Researcher: The target is a DUF167 domain-containing protein from Naegleria.

Target sequence: MAPKKKVDATSGSSSNNNQSSTTQNYTNIPKSIATNSTSFPLSIRLTIFAKPNSSTSQIATINDEEIGVQIAAPPKEGEANKELCEYIAGVLGLSKSKVSLDKGGKSKHKILLVEIDKDSAKSLCPKGKEKQPMDVTIVLEGVYEKLRNEI

Starting minibinder: QSWSDYRQREEEIRLEDGKLVFATLLYYPEFNDLDVTYEDEDTGEEEWHDMPYEEAGAFSADVARIGAELKNQ

This is the structural model for those sequences.
Amino acid sequence: MAPKKKVDATSGSSSNNNQSSTTQNYTNIPKSIATNSTSFPLSIRLTIFAKPNSSTSQIATINDEEIGVQIAAPPKEGEANKELCEYIAGVLGLSKSKVSLDKGGKSKHKILLVEIDKDSAKSLCPKGKEKQPMDVTIVLEGVYEKLRNEI
Amino acid sequence: QSWSDYRQREEEIRLEDGKLVFATLLYYPEFNDLDVTYEDEDTGEEEWHDMPYEEAGAFSADVARIGAELKNQ
Repeated sequence: MAPKKKVDATSGSSSNNNQSSTTQNYTNIPKSIATNSTSFPLSIRLTIFAKPNSSTSQIATINDEEIGVQIAAPPKEGEANKELCEYIAGVLGLSKSKVSLDKGGKSKHKILLVEIDKDSAKSLCPKGKEKQPMDVTIVLEGVYEKLRNEI
Repeated sequence: QSWSDYRQREEEIRLEDGKLVFATLLYYPEFNDLDVTYEDEDTGEEEWHDMPYEEAGAFSADVARIGAELKNQ
């Protein structure tokens, strides 16, 4: 079943106080990039809205609700899903096997899982933070930075 | 308008082969696209069809009618 669109724009104020949540809220990272992981390997969830049948694969928007991605593949479940995962893996500098579809195989509303081990995390360090320990927050910032740079 | 904004209708529709299915239609104004999903009663499998608005009539006359109603909301 396709998820319903929420009509209210979030003002950017966070009210998520992490009470018994399985997904941690990182205030500088859009909620569409999330993880429950506390140690490597990290499993990061990307909330995607995918538009198939496009001339090129391209991230168009990133916000708390979703990452909008146009996909250069037909809307058939397998073709668009494969292209999306391959495109995102390429953007993040990860092998194709590290990005998989978790939910939304027959929907424009999808969840991707991204697996990041310690070695892969080094290439995801945000600019200017190379001396900081590679923890979950730094990796999420790096993922966000790489995705954002494609807009 | 957000990329994922949509308008929804759930309705029985007649497919081109004459079958009646209970379908969910989503119209996405940003792309002028329709999604149609339903369970195929013969196989039990979910069907998902994503089409430009202009192709709705080739898919089903009912989908074209509902699509026009959703587009004009």

Modeller: All structures and binding outcomes here come from computation, and none is a measurement.

Researcher: What does the binder edit D35->W do?

Modeller: Predicted affinity falls sharply. D35, on the binder's third strand, forms a salt bridge with target K108, and the variant has no reliable pose. Tryptophan removes the negative charge and adds bulk, either of which could be responsible.

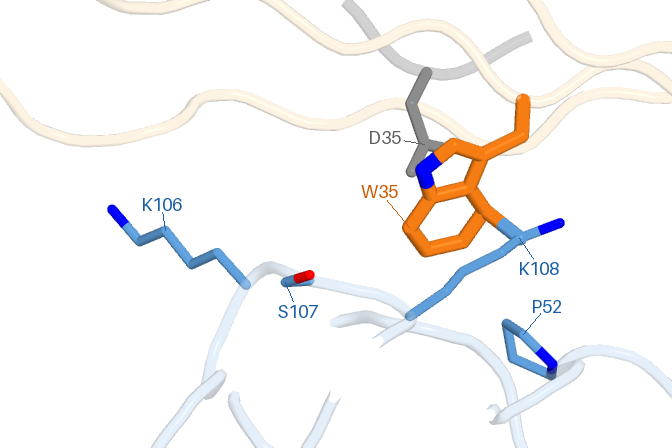
D35->W near target K106, S107 and K108, with the old side chain gray, the new one orange and target residues blue. Each close-up shows one of several predicted models, with close polar atoms joined by dashes; the text goes by what most predictions agree on, which may be fewer bonds.

Researcher: How about F31->D + D50->P?

Modeller: The pair is predicted to be very damaging. Binder loop residue F31 rests against target F49 and K51, while D50, on the fourth strand, touches target P75 and pairs with K108. No dependable complex emerges. Aspartate gives up a hydrophobic surface and proline tends to disrupt strands, but their effects cannot be separated here.

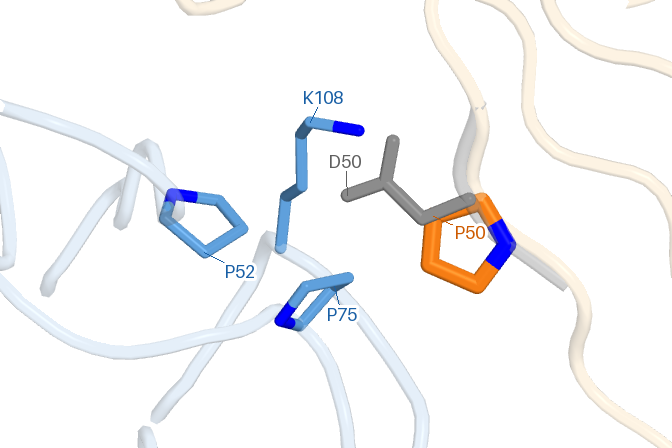
D50->P overlaid on the earlier pose, near target P52, P75 and K108.

Researcher: And D50->G by itself?

Modeller: It is predicted to weaken binding greatly, leaving the binder's placement uncertain. Glycine has no side chain to meet target P75 or K108, and its flexibility may also loosen the strand.

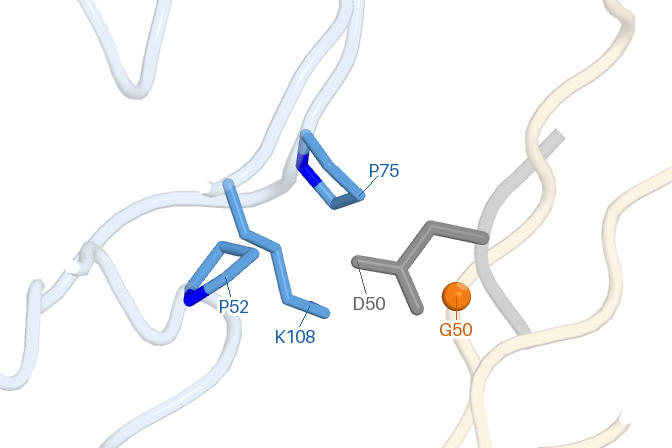
D50->G beside target P52, P75 and K108.

Researcher: What about a larger residue there, D50->Y?

Modeller: Predicted affinity again drops steeply, without a trustworthy pose. Tyrosine cannot reproduce the salt bridge to target K108, and its ring may be too large for the space beside P75.

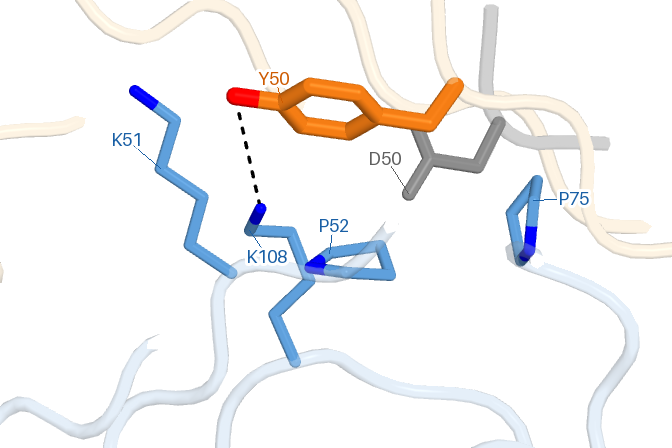
D50->Y among target K51, P52, P75 and K108.

Researcher: What happens with S4->D?

Modeller: This is predicted to be severely damaging. S4, in the binder's N-terminal loop, lies against target F49 and hydrogen bonds to E66. The variant finds no convincing placement, plausibly because aspartate sets a negative charge against that glutamate. The starting sequence remains the best design so far.

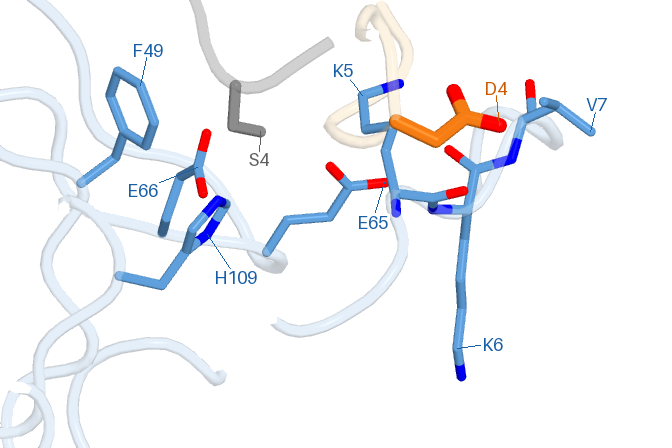
S4->D overlaid on the earlier pose, near target F49, E65 and E66.

Researcher: How does E30->K + D50->S fare?

Modeller: Predicted affinity rises substantially, and both edits are carried forward. Binder loop position 30 has no lasting target contact before or after. S50 still touches target P75 and replaces the salt bridge to K108 with a hydrogen bond. The pose shifts, so that binder D33 gains a salt bridge to K108 and D35 packs against that lysine.

A small polar residue at 50 may let the neighboring aspartates engage K108 more fully. Neither edit appears alone, though, so the credit belongs to the pair.

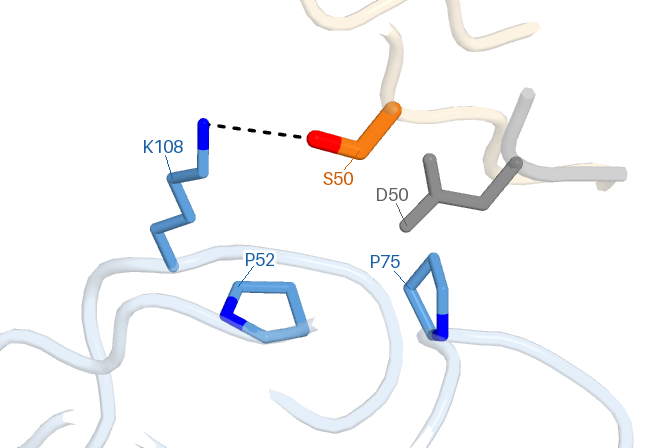
D50->S beside target P52, P75 and K108.

Researcher: From that design, what does Y6->D + S50->F give?

Modeller: Binding is predicted to weaken drastically, and no pose is credible. Binder loop residue Y6 had been lying against target K6 and H109, and S50 hydrogen bonding to K108. Phenylalanine cannot make that bond and recalls the earlier tyrosine at 50, although the aspartate could also contribute.

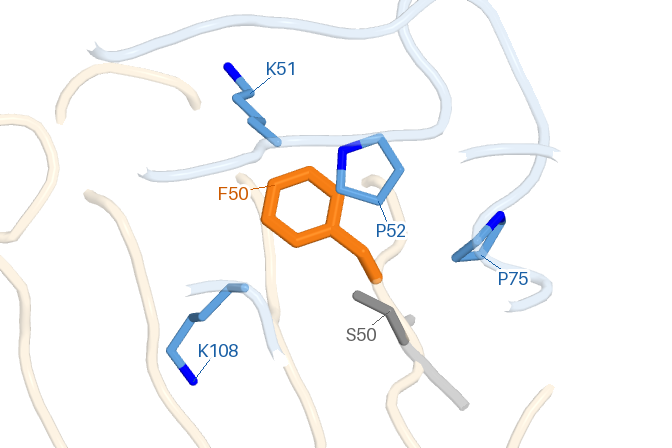
S50->F among target K51, P52, P75 and K108.

Researcher: What about Q1->M?

Modeller: Predicted affinity falls. Neither glutamine nor methionine at the binder's N-terminal tip holds a steady contact with the target, so the contacts leave this unexplained.

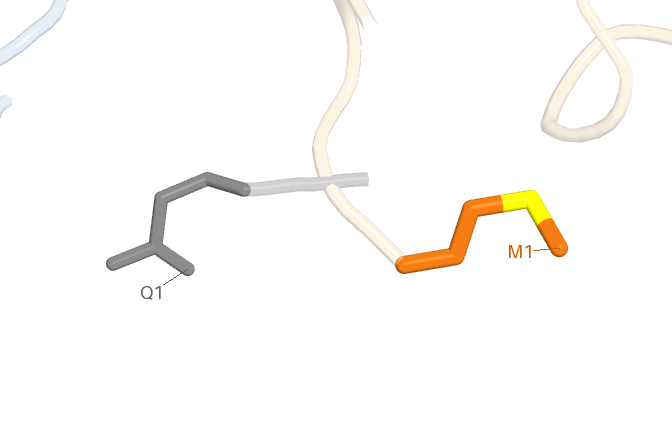
Q1->M with the old binder overlaid on the new pose and no target residue close enough to draw.

Researcher: And W48->D?

Modeller: That is predicted to be highly damaging. On the binder's fourth strand, W48 spreads across target P75, K106, S107 and K108. With aspartate, the complex is no longer well defined. An acid might seem suited to those lysines, but their side chains also have long hydrocarbon stretches, and a broad ring covering these and the proline probably matters more.

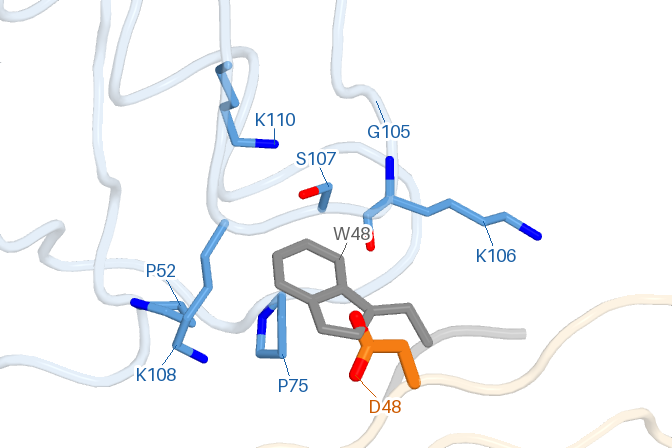
W48->D near target P75, K106, S107 and K108.

Researcher: What does S4->D do now that the binder carries K30 and S50?

Modeller: Once more, predicted affinity plunges and the pose is unreliable. S4 still meets target F49 and hydrogen bonds to E66 in the best design so far, so the same charge repulsion is the likely cause.

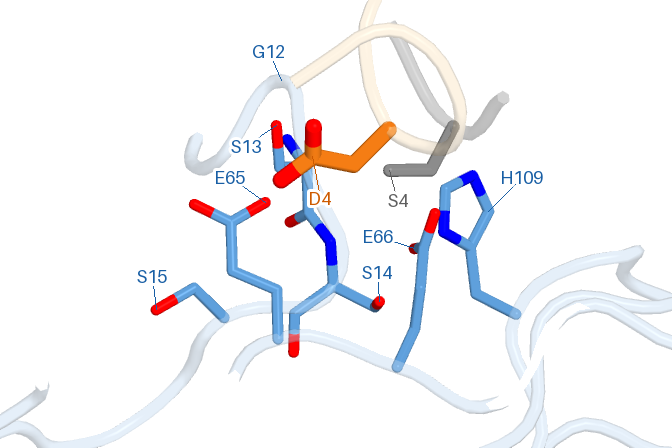
S4->D overlaid on the earlier pose, near target E65, E66 and H109.

Researcher: How does Y28->W turn out?

Modeller: It is predicted to weaken binding severely. Y28, on the binder's second strand, sits against target F49 and K108 and hydrogen bonds to H109. The variant has no settled placement. Tryptophan is aromatic too, but it is larger and lacks the hydroxyl, so it may fit this spot poorly.

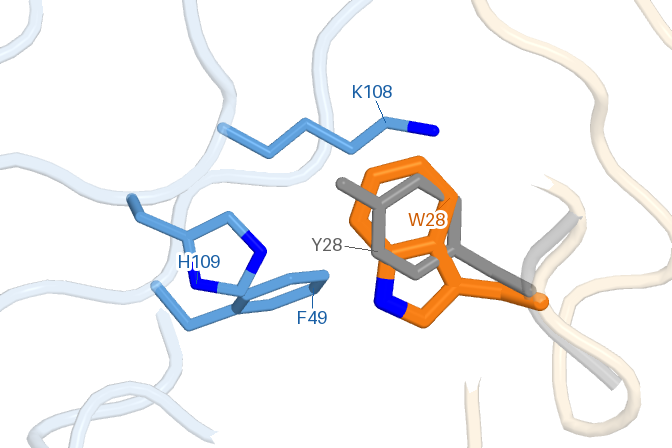
Y28->W overlaid on the earlier pose, near target F49, K108 and H109.

Researcher: What is the effect of Y6->E?

Modeller: This edit is predicted to be advantageous and joins the best design so far. Tyrosine's packing against target K6 and H109 gives way to a hydrogen bond from glutamate to H109. The pose shifts, and binder Y28 loses its own bond to that histidine. Glutamate's reach and ability to accept hydrogen bonds may suit the site, though the shift complicates that reading. The earlier aspartate here came with another edit, so it offers no clean comparison.

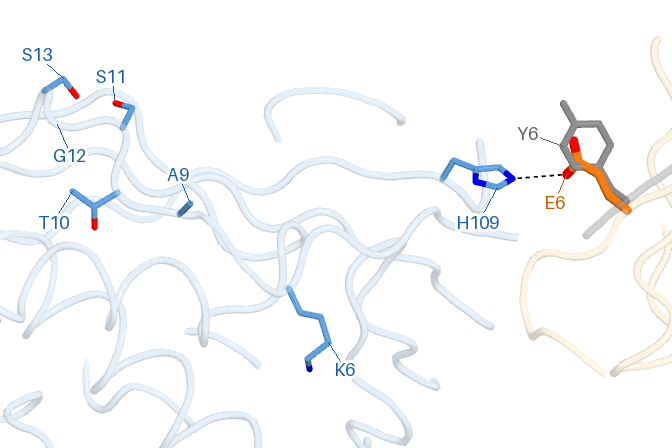
Y6->E near target K6 and H109.

Researcher: Building on that, what about W3->R + E46->A?

Modeller: Predicted affinity falls a long way, with no dependable pose. Binder loop residue W3 covers target F49, A60, G68, V69 and Q70, a largely nonpolar patch that should suit a flat ring better than a charged arginine. E46, on the fourth strand, packs against target K106 and makes a backbone hydrogen bond to it. Alanine could in principle keep that bond, which makes W3 the likelier source of the loss, but neither edit is isolated.

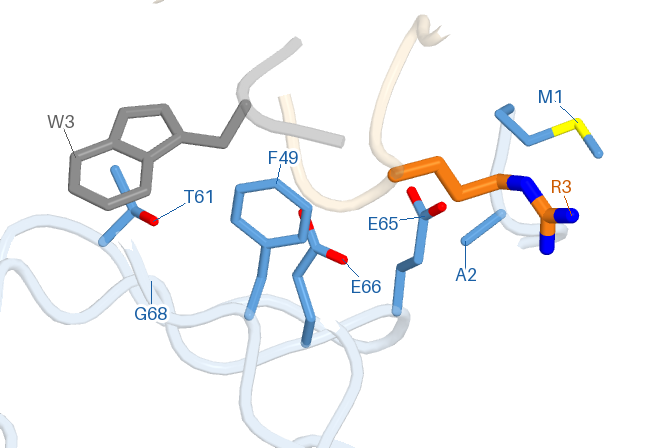
W3->R overlaid on the earlier pose, near target F49, T61, E66 and G68.

Researcher: And E10->Y?

Modeller: It is predicted to be strongly damaging, and the binder's placement becomes uncertain. E10, on the first strand, has no stable target contact, so the interface offers no explanation. An effect on the binder's own fold is only a guess.

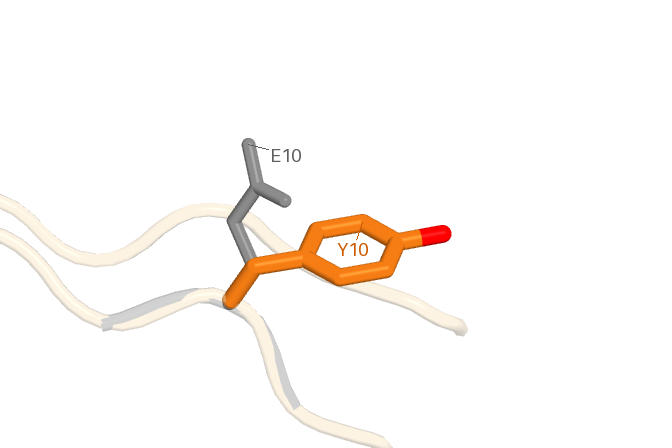
E10->Y overlaid on the earlier pose, with no target residue close enough to draw.

Researcher: What comes of F31->L + S50->Q?

Modeller: Together they are predicted to weaken binding considerably. L31 keeps the contacts with target F49 and K51. Q50 retains P75 and the hydrogen bond to K108, and also reaches P52. Elsewhere, binder S2 gains a hydrogen bond to target E66, but E6 loses its bond to H109, E46 stops packing on K106, and W48 comes away from P75. The longer glutamine may displace W48, although leucine's part cannot be ruled out.

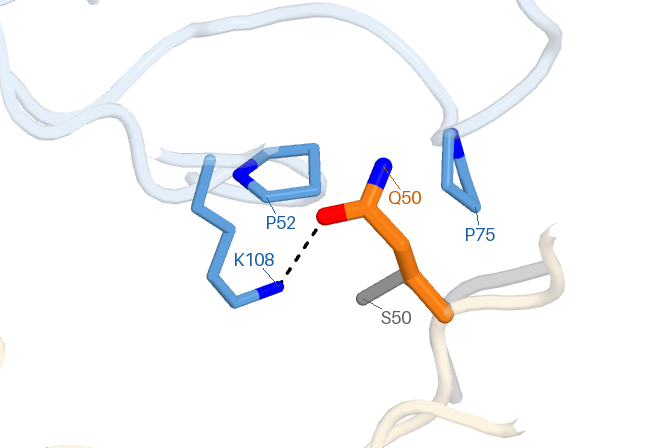
S50->Q beside target P52, P75 and K108.

Researcher: How about Y28->F?

Modeller: Predicted affinity drops markedly. Phenylalanine lies against target F49 and K108 just as tyrosine does, and the hydrogen bond to H109 is already absent from the best design so far. The hydroxyl seems to matter for a reason the contacts do not reveal.

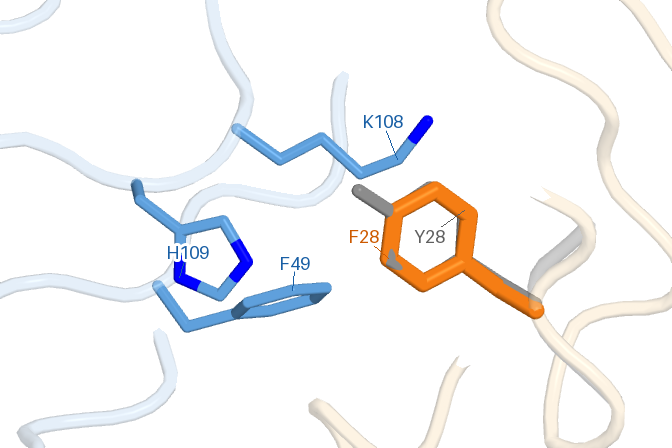
Y28->F near target F49, K108 and H109.

Researcher: What does D35->G do?

Modeller: Binding is predicted to weaken sharply, and no reliable pose remains. Glycine gives up both the packing and the salt bridge with target K108. Since a tiny residue and a bulky one each do poorly here, the lost negative charge is the simplest shared explanation.

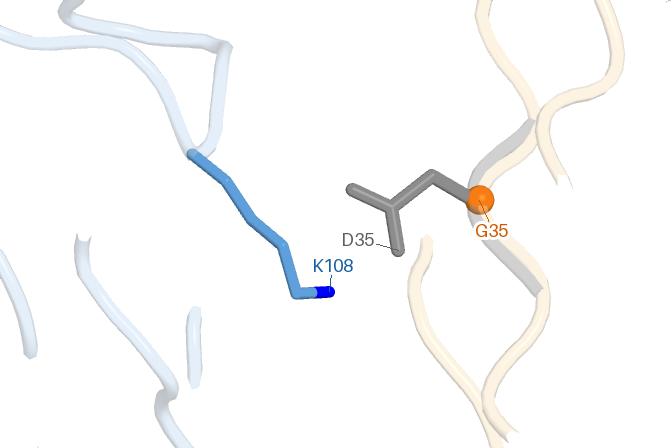
D35->G overlaid on the earlier pose, beside target K108.

Researcher: And F31->I?

Modeller: Predicted affinity rises, and the edit is kept. Isoleucine meets target F49 and K51 as phenylalanine did. Around it, binder W3 gains contact with target K51, D33 packs against K108, and S2 hydrogen bonds to E66. Binder E6 loses its bond to H109, and E46 its packing on K106. A compact, branched side chain may let its neighbors settle closer. Leucine appeared only alongside Q50, so its own effect stays unknown.

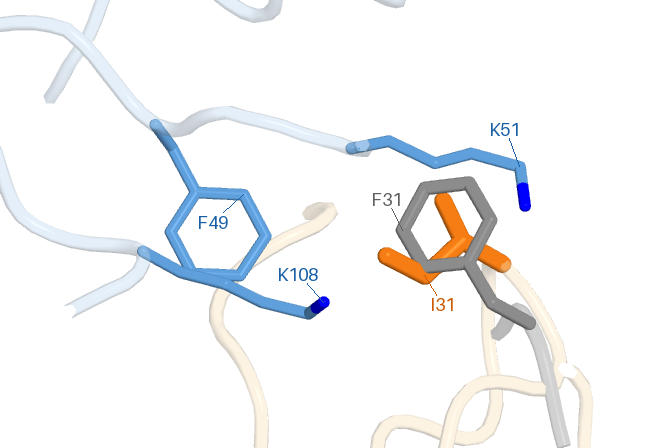
F31->I near target F49, K51 and K108.

Researcher: Which design comes out best overall?

Modeller: The one carrying Y6->E + E30->K + F31->I + D50->S. It is predicted to bind far more strongly than the start, with a confidently modelled interface.

Final sequence: QSWSDERQREEEIRLEDGKLVFATLLYYPKINDLDVTYEDEDTGEEEWHSMPYEEAGAFSADVARIGAELKNQ

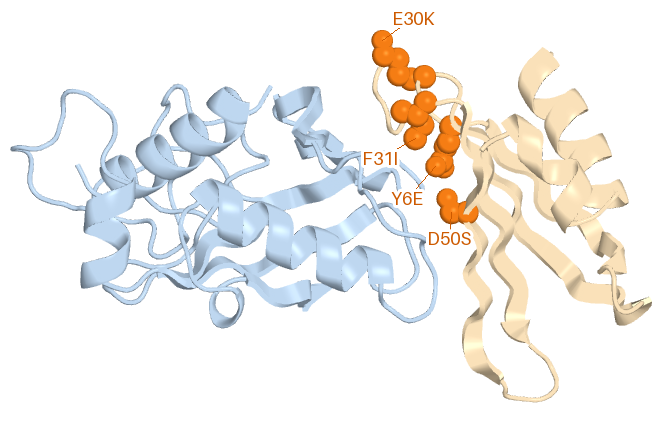
The whole final complex, with the target pale blue, the binder pale orange and side chains that differ from the start as orange spheres.

Researcher: What does this target want from a binder?

Modeller: The predictions favor nonpolar cover for two patches. Around target F49, binder W3 supplies a broad ring, I31 a compact hydrophobic side chain, and Y28 a ring that neither phenylalanine nor tryptophan replaces well. Across target P75 and K106 to K108, binder W48 provides another large aromatic surface.

They also favor acids facing the target's lysines: binder D33 with K51 and K108, D35 with K108, and E45 with K106, beside the backbone bond from E46. Of these, only D35 is probed alone. Small, neutral hydrogen bonders fit at binder S2 and S4, by target E66, and at S50, by P75 and K108. Glutamate is preferred over tyrosine at binder position 6, although its bond to target H109 does not persist.

The predictions argue against an acid at binder position 4 or 48, removing the acid at 35, and glycine or an aromatic ring at 50. Even binder positions without steady contacts need care, since methionine at 1 and tyrosine at 10 both lower predicted affinity.